Replacements in a minibinder against a tail fiber assembly protein

The target is a tail fiber assembly protein: MRMNNFKLYTPEVKAFGEGVQYFQDDKGRDFYDSRELFKKKYVVFFDEHSIVRGWAKSEEVTRLHPGGLSVVDLNTLPKDFSLQEGVWSFNGKQVVKADYDPAFSTAARKAGILQVIGSVIVPLQDAVELGDATDDELERYNDLRKMRVKVMRIPDSTSPGDIDWSEFTF

The starting binder: MDYREFFNKPHSGKIDAAQFRLFLYAVQDEIPVEKKIEYFQVVERFFELEKKNELNDEELEILAEELFELLQ

Predicted structure:
């Protein structure tokens, strides 16, 4: 059984009450109503890059949050399978090792930090170019520019755990 | 919103590491741009504690409260 791209929705009948989030797949099938369709031993939750984000015994499928994910049942998992010990993907047939995690990579973290800097720096740049910046605004503008260069110089191949991300605060 | 309401499922109970991991992924696009750095700090702290085998119910509750505040 495979159900793709679960998203939040409001069902006509909230069978489990108002304080519960409800999800439907890309075919409009309710997640909770579909629990009996997962008949194999395990369920695996994977993202748009096919990276495994969670797993459970199939009888426990509704214990896990399916939002933004696809769900498939499988009878076997790799003997060394562990979400603590590596990155794993679903290749359309089975769970296999993957080389990297694009969602939590160094490149993804850099892009997020650069996006924040870009949103904060634009009004300061306008004030500087108009000759209207205060001394504090000019100092902050220059600090943000230095931070942007430092972030850009981090190699994308660097392990995220080897970088002190707390240096980049706003 | 209370983070417990956000985690409330038909099989309610304390959040565990498997549930929190999926929740981190599920909300990543809901984090405001100005809070993305704090979001990544929560992510790093979760994986650090998990790797060290120091992730317990108390630490998960702290992380869940921090993450919920970012969604406000």

Every structure and binding outcome here is a computer prediction, and none has been measured.

1. What follows from changing the binder's asparagine 8 to histidine, in the loop after its first helix? Prediction: binding is about as strong as in the starting design, which remains the baseline. Asn8 only grazes the target's Gly19 and Val20, and histidine makes no lasting contact, so there was probably little to lose.

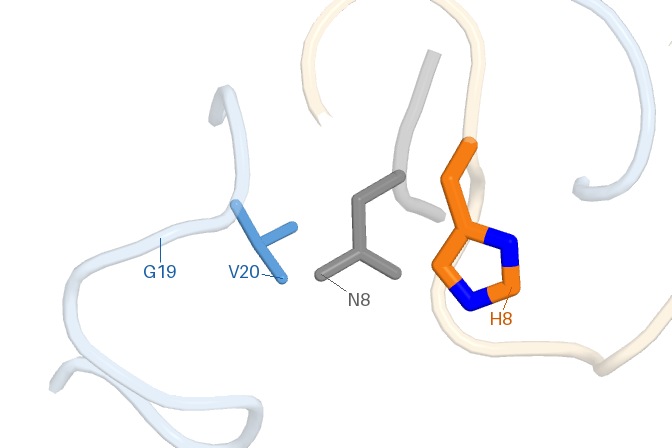
Asparagine 8 to histidine beside the target's Gly19 and Val20, with the old side chain gray, the new one orange and target residues blue. Only one of the repeated predictions is pictured each time, with dashes for its possible hydrogen bonds; a bond that most other predictions lack is treated as absent in the text.

2. What about tyrosine 25 to glutamate in the second helix, with glutamate 50 to histidine in the third? Prediction: the design underperforms in silico. Tyr25 lay against the target's Asp47, Arg53 and Leu69 and hydrogen-bonded to Glu48, while Glu50 touched the target's Gln84. No reliable binding arrangement emerges. Trading a ring for a negative charge near two acidic residues could be costly, but neither replacement is tested alone.

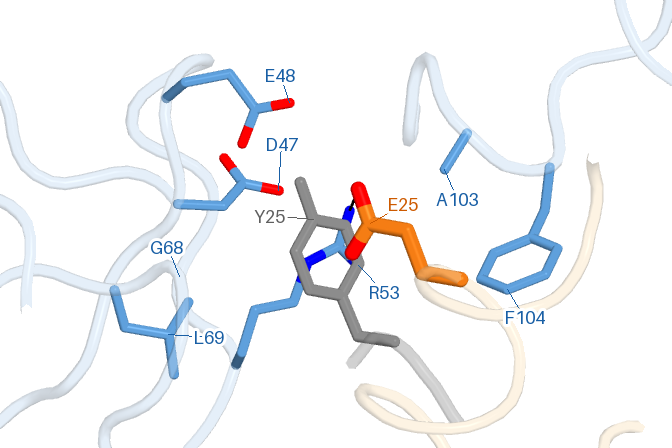
Tyrosine 25 to glutamate, with target residues including Asp47, Glu48, Arg53 and Leu69.

3. Suppose we change valine 33 to threonine, in the loop before the third helix, and glutamate 44 to methionine, within that helix? Prediction: affinity is essentially unchanged, and the baseline stays. Threonine keeps valine's contact with the target's Gln115 but loses Val116. Methionine only brushes the target's Arg109 and Trp165, where glutamate had a salt bridge and a packing contact, respectively. That salt bridge seems dispensable in this pairing.

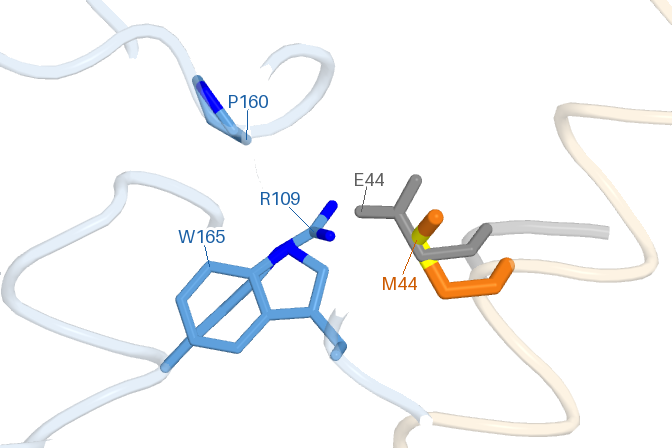
Glutamate 44 to methionine, near the target's Arg109, Pro160 and Trp165.

4. How do the same positions take valine 33 to tryptophan and glutamate 44 to tyrosine? Prediction: this is a poorer predicted binder. The complex is too uncertain to show what replaces the contacts with the target's Gln115, Val116, Arg109 and Trp165. Since threonine and methionine were tolerated, the bulk of one or both rings may be the trouble.

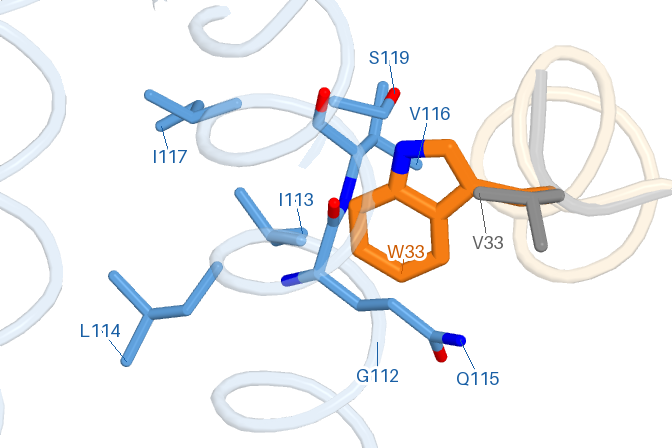
Valine 33 to tryptophan, overlaid on the earlier design's pose, with target residues including Gln115 and Val116.

5. What happens with arginine 21 to aspartate and leucine 22 to tyrosine, neighbours in the second helix? Prediction: binding is weaker. Arg21 rested on the target's Leu83, and Leu22 sat among its Phe45, Arg53, Gly54, Leu64 and His65. The new design has no dependable placement. A rigid ring might crowd that pocket, or short aspartate might lose arginine's reach; the two effects cannot be separated.

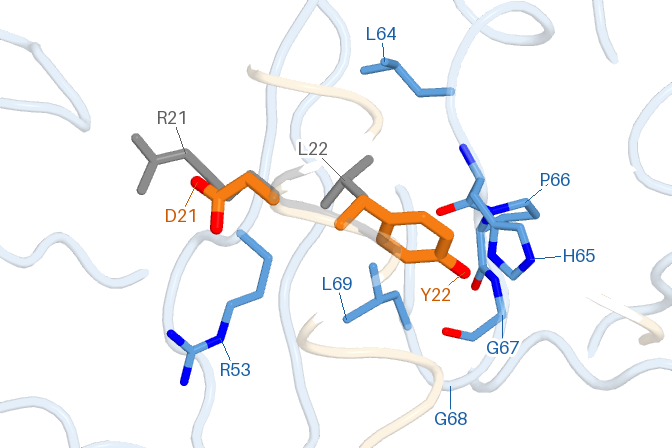
Leucine 22 to tyrosine and arginine 21 to aspartate, overlaid on the earlier design's pose, near the target's Arg53, Leu64 and His65.

6. Where does lysine 36 to isoleucine, early in the third helix, leave us? Prediction: affinity is higher, and this design becomes the baseline. Lysine hardly reached the target's Val116, whereas isoleucine settles against Gly112. Glycine has no side chain, leaving room for a nonpolar group to approach the target's helix. The binder's Phe40 also gains contact with the target's Ile113 and Trp165, suggesting a snugger local fit despite some losses elsewhere.

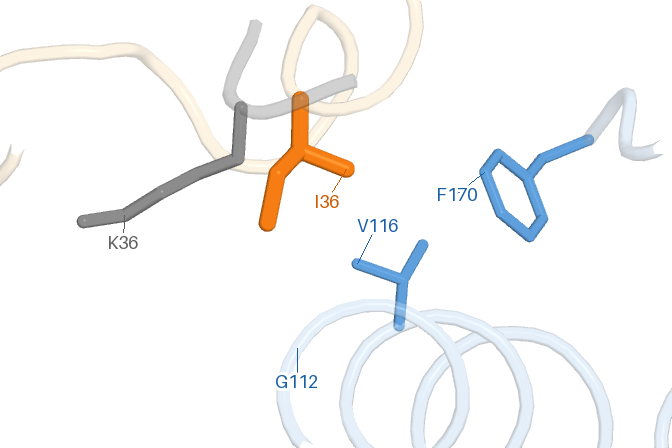
Lysine 36 to isoleucine, with the target's Gly112, Val116 and Phe170.

7. And leucine 22 to methionine, on its own? Prediction: the design outperforms the baseline in silico and takes its place. Both side chains touch the target's Leu64 and His65, but methionine exchanges the baseline's Arg53 contact for Phe45 and Gly54. Its unbranched, flexible chain may follow the pocket more easily than leucine or tyrosine could. The binder's Asn8 also gains a hydrogen bond to the backbone of the target's Thr62.

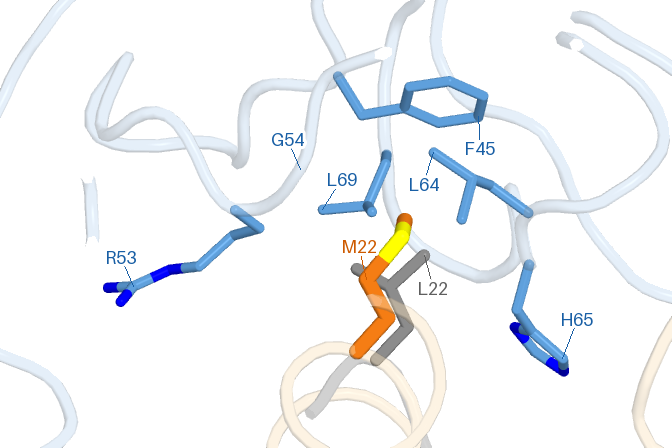
Leucine 22 to methionine, among target residues including Phe45, Arg53, Gly54, Leu64 and His65.

8. What does isoleucine 37 to leucine do in the third helix? Prediction: the design is expected to be a weaker binder. Ile37 nestles among the target's Ile113, Trp165, Phe168 and Phe170, and leucine keeps all but Trp165. The two side chains are isomers that branch at different carbons, so this hydrophobic cluster appears to be sensitive to shape.

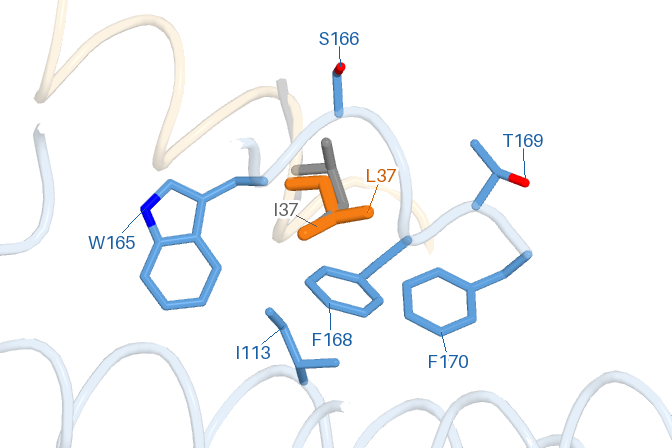
Isoleucine 37 to leucine, with target residues including Ile113, Trp165, Phe168 and Phe170.

9. Staying in that helix, what of phenylalanine 40 to tyrosine with glutamate 50 to leucine? Prediction: affinity is far lower. Phe40 was packed against the target's Arg109, Ile113 and Trp165, and Glu50 touched the target's Gln84 and made a backbone hydrogen bond with it. No credible complex is found. Burying tyrosine's hydroxyl could be expensive, but the loss of Glu50 may also matter, as it might have in design 2.

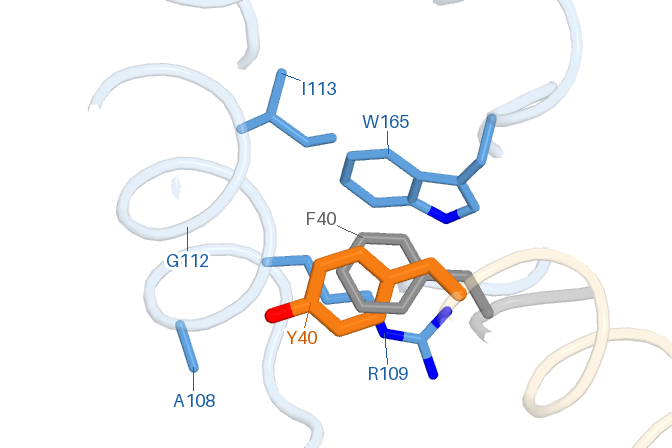
Phenylalanine 40 to tyrosine, with target residues including Arg109, Ile113 and Trp165.

10. How does glutamine 19 to phenylalanine fare in the second helix? Prediction: binding is much weaker. Glutamine hydrogen-bonds to the backbone of the target's Arg63. Phenylalanine cannot, and leans on the target's Leu64 and His65 instead, while the binder's Phe7 and Asn8 lose contacts. The added packing apparently does not repay the loss of a well-placed polar bond.

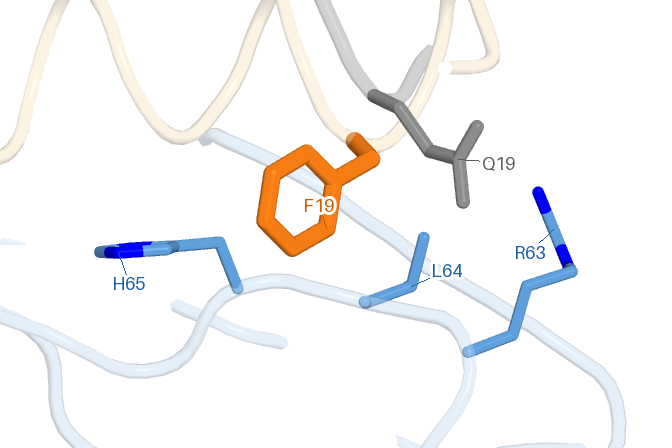
Glutamine 19 to phenylalanine, beside the target's Arg63, Leu64 and His65.

11. What comes of phenylalanine 20 to valine with alanine 26 to tyrosine, also in the second helix? Prediction: the design is expected to be a far stronger binder and is the new baseline. Ala26 touched only the target's His65, while tyrosine extends along that loop to Gly67. Elsewhere, the binder's Asn8 and Lys9 form new hydrogen bonds to the target's backbone at Gly19 and Leu64, as some earlier contacts go. Position 20 has no stable target contact before or after, yet valine could alter the binder's own packing, so the credit belongs to the pair.

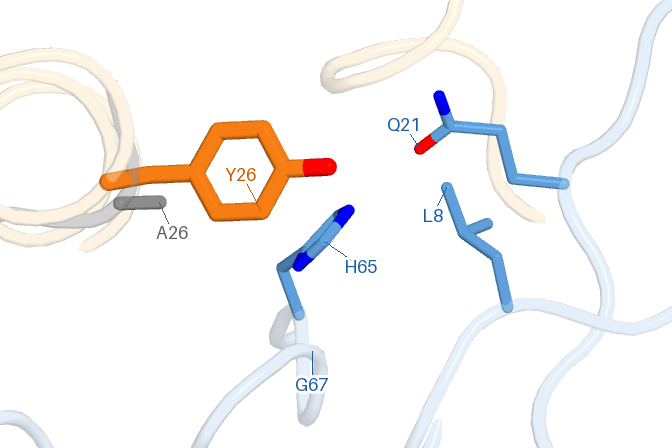
Alanine 26 to tyrosine, with the target's Leu8, Gln21, His65 and Gly67.

12. What if we reverse a charge late in the second helix, aspartate 29 to lysine? Prediction: the design underperforms by a wide margin in silico. Aspartate had no consistent target contact, and lysine forms a salt bridge with the target's Glu48, which does not explain the result. The binder's Glu5, Asn8 and Lys9 lose contacts, so a wider shift may outweigh the new ion pair.

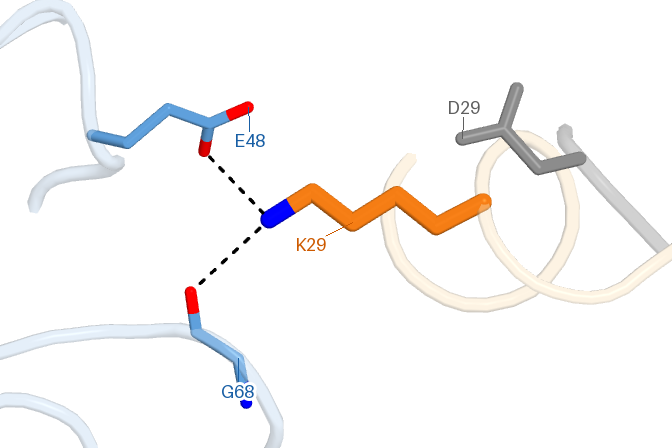
Aspartate 29 to lysine, near the target's Glu48 and Gly68.

13. Turning to the first helix, how does glutamate 5 to methionine compare? Prediction: affinity is about level, so the baseline holds. Glutamate touches the target's Gln21, and methionine adds Gly19 and Val20. That extra contact brings no evident net benefit, perhaps because it lies at the edge of the interface.

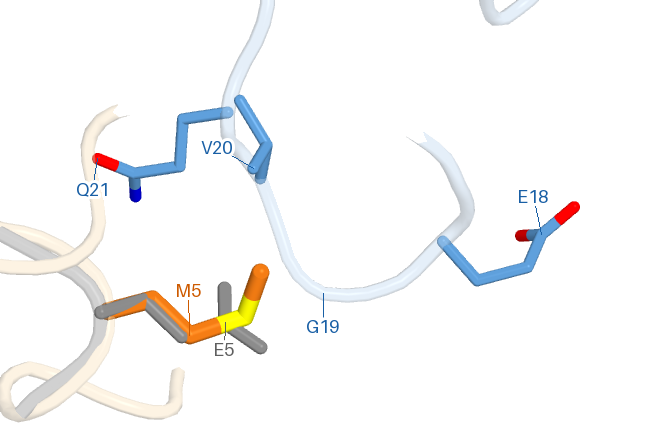
Glutamate 5 to methionine, alongside the target's Glu18, Gly19, Val20 and Gln21.

14. And glutamate 5 to lysine? Prediction: binding is much the same, and the replacement is not kept. Lysine retains the target's Gln21, reaches Gly19 and hydrogen-bonds to the backbone of Glu18. With negative, nonpolar and positive side chains faring alike, this position seems to have little charge preference.

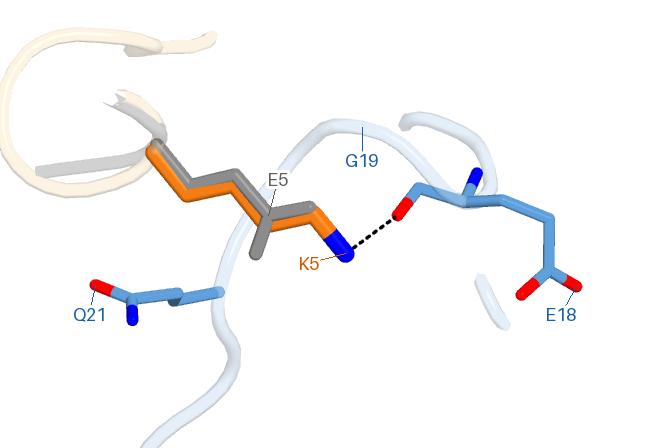
Glutamate 5 to lysine, alongside the target's Glu18, Gly19 and Gln21.

15. Back in the third helix, what is the effect of phenylalanine 40 to leucine alone? Prediction: this is a far poorer predicted binder. Leucine holds none of the ring's contacts with the target's Arg109, Ile113 and Trp165, and the binder's Ile37 also loses the target's Trp165 and Phe168. Phenylalanine's broad, nonpolar face probably fills this site and supports the packing around it.

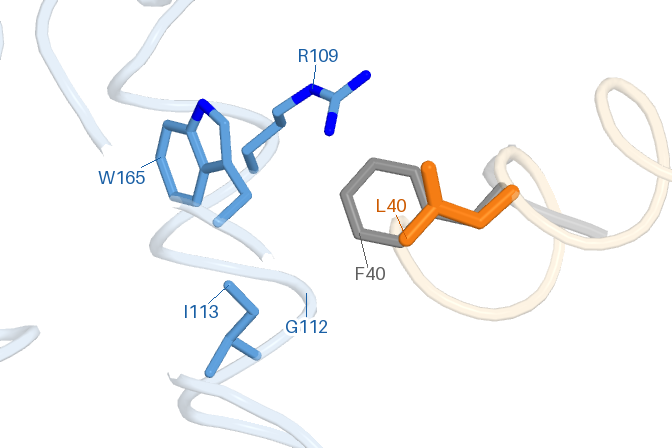
Phenylalanine 40 to leucine, with the target's Arg109, Gly112, Ile113 and Trp165.

16. What about isoleucine 37 to proline? Prediction: affinity is much lower. Of isoleucine's partners on the target, only Phe170 remains, and the binder's Phe40 loses the target's Ile113 and Trp165. Proline is shorter and lacks the backbone hydrogen used in helical bonding, so it may both underfill the site and distort the helix. As with leucine, a change of shape seems to loosen the cluster.

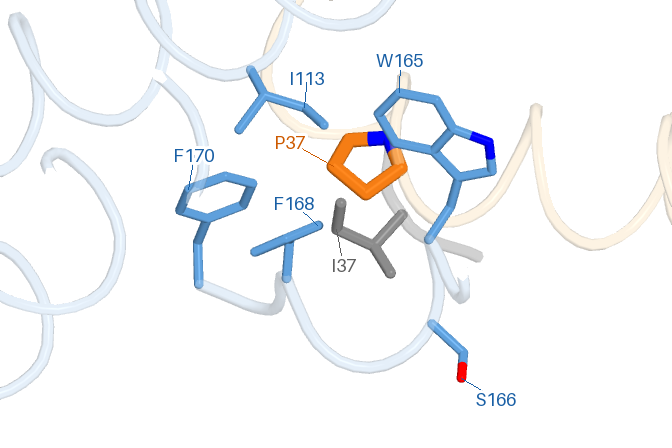
Isoleucine 37 to proline, with target residues including Ile113, Trp165, Phe168 and Phe170.

17. How does valine 43 to isoleucine perform, further along the helix? Prediction: there is no appreciable change in binding, and the baseline stands. Both side chains rest on the target's Phe104. The extra carbon finds no new partner, suggesting that either branched, nonpolar residue serves.

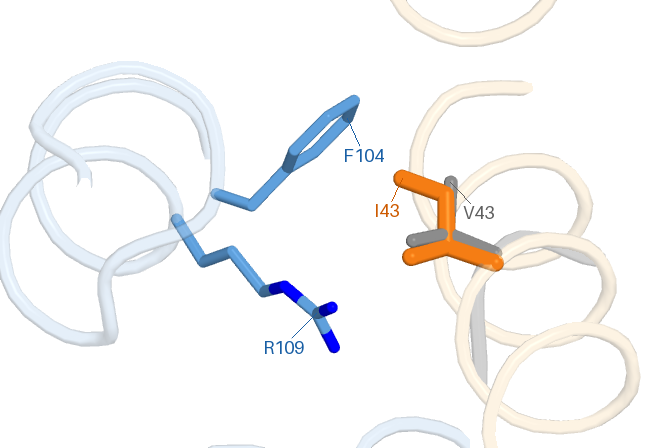
Valine 43 to isoleucine, near the target's Phe104 and Arg109.

The best design overall is design 11, which carries lysine 36 to isoleucine, leucine 22 to methionine, phenylalanine 20 to valine and alanine 26 to tyrosine. Its modelled interface is confident, and its predicted binding is far stronger than the starting design's.

Its sequence: MDYREFFNKPHSGKIDAAQVRMFLYYVQDEIPVEKIIEYFQVVERFFELEKKNELNDEELEILAEELFELLQ

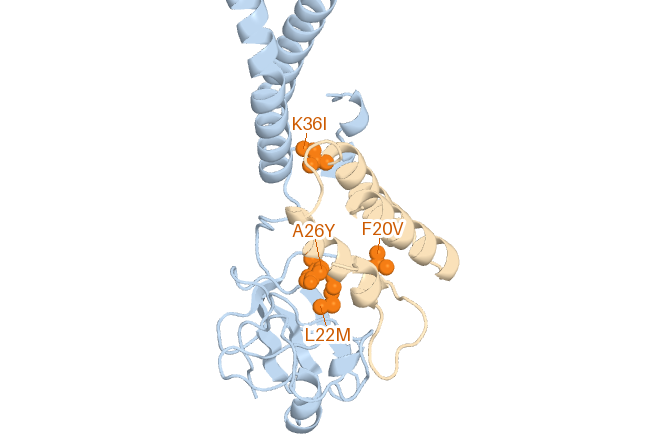
The whole final complex, with the target pale blue, the binder pale orange and side chains that differ from the start as orange spheres.

So what does this target want? On the binder's third helix, the predictions favor closely fitted nonpolar side chains: Ile36 over the target's Gly112, and Ile37 and Phe40 against its Ile113 and Trp165. Valine or isoleucine at position 43 suits the target's Phe104.

On the second helix, they favor polar Gln19 for the target's Arg63 backbone, flexible Met22 beside its Phe45, Leu64 and His65, and Tyr26, together with Val20, with the ring against its His65 and Gly67. The binder's Arg21, Tyr25 and Glu50 are prudent to keep, though each was replaced only in a pair.

The predictions disfavor leucine or proline at binder position 37, leucine at 40, phenylalanine at 19, lysine at 29, and large rings at 33 and 44 together. Positions 5 and 8 appear more forgiving. An added contact or salt bridge does not by itself mean stronger predicted binding.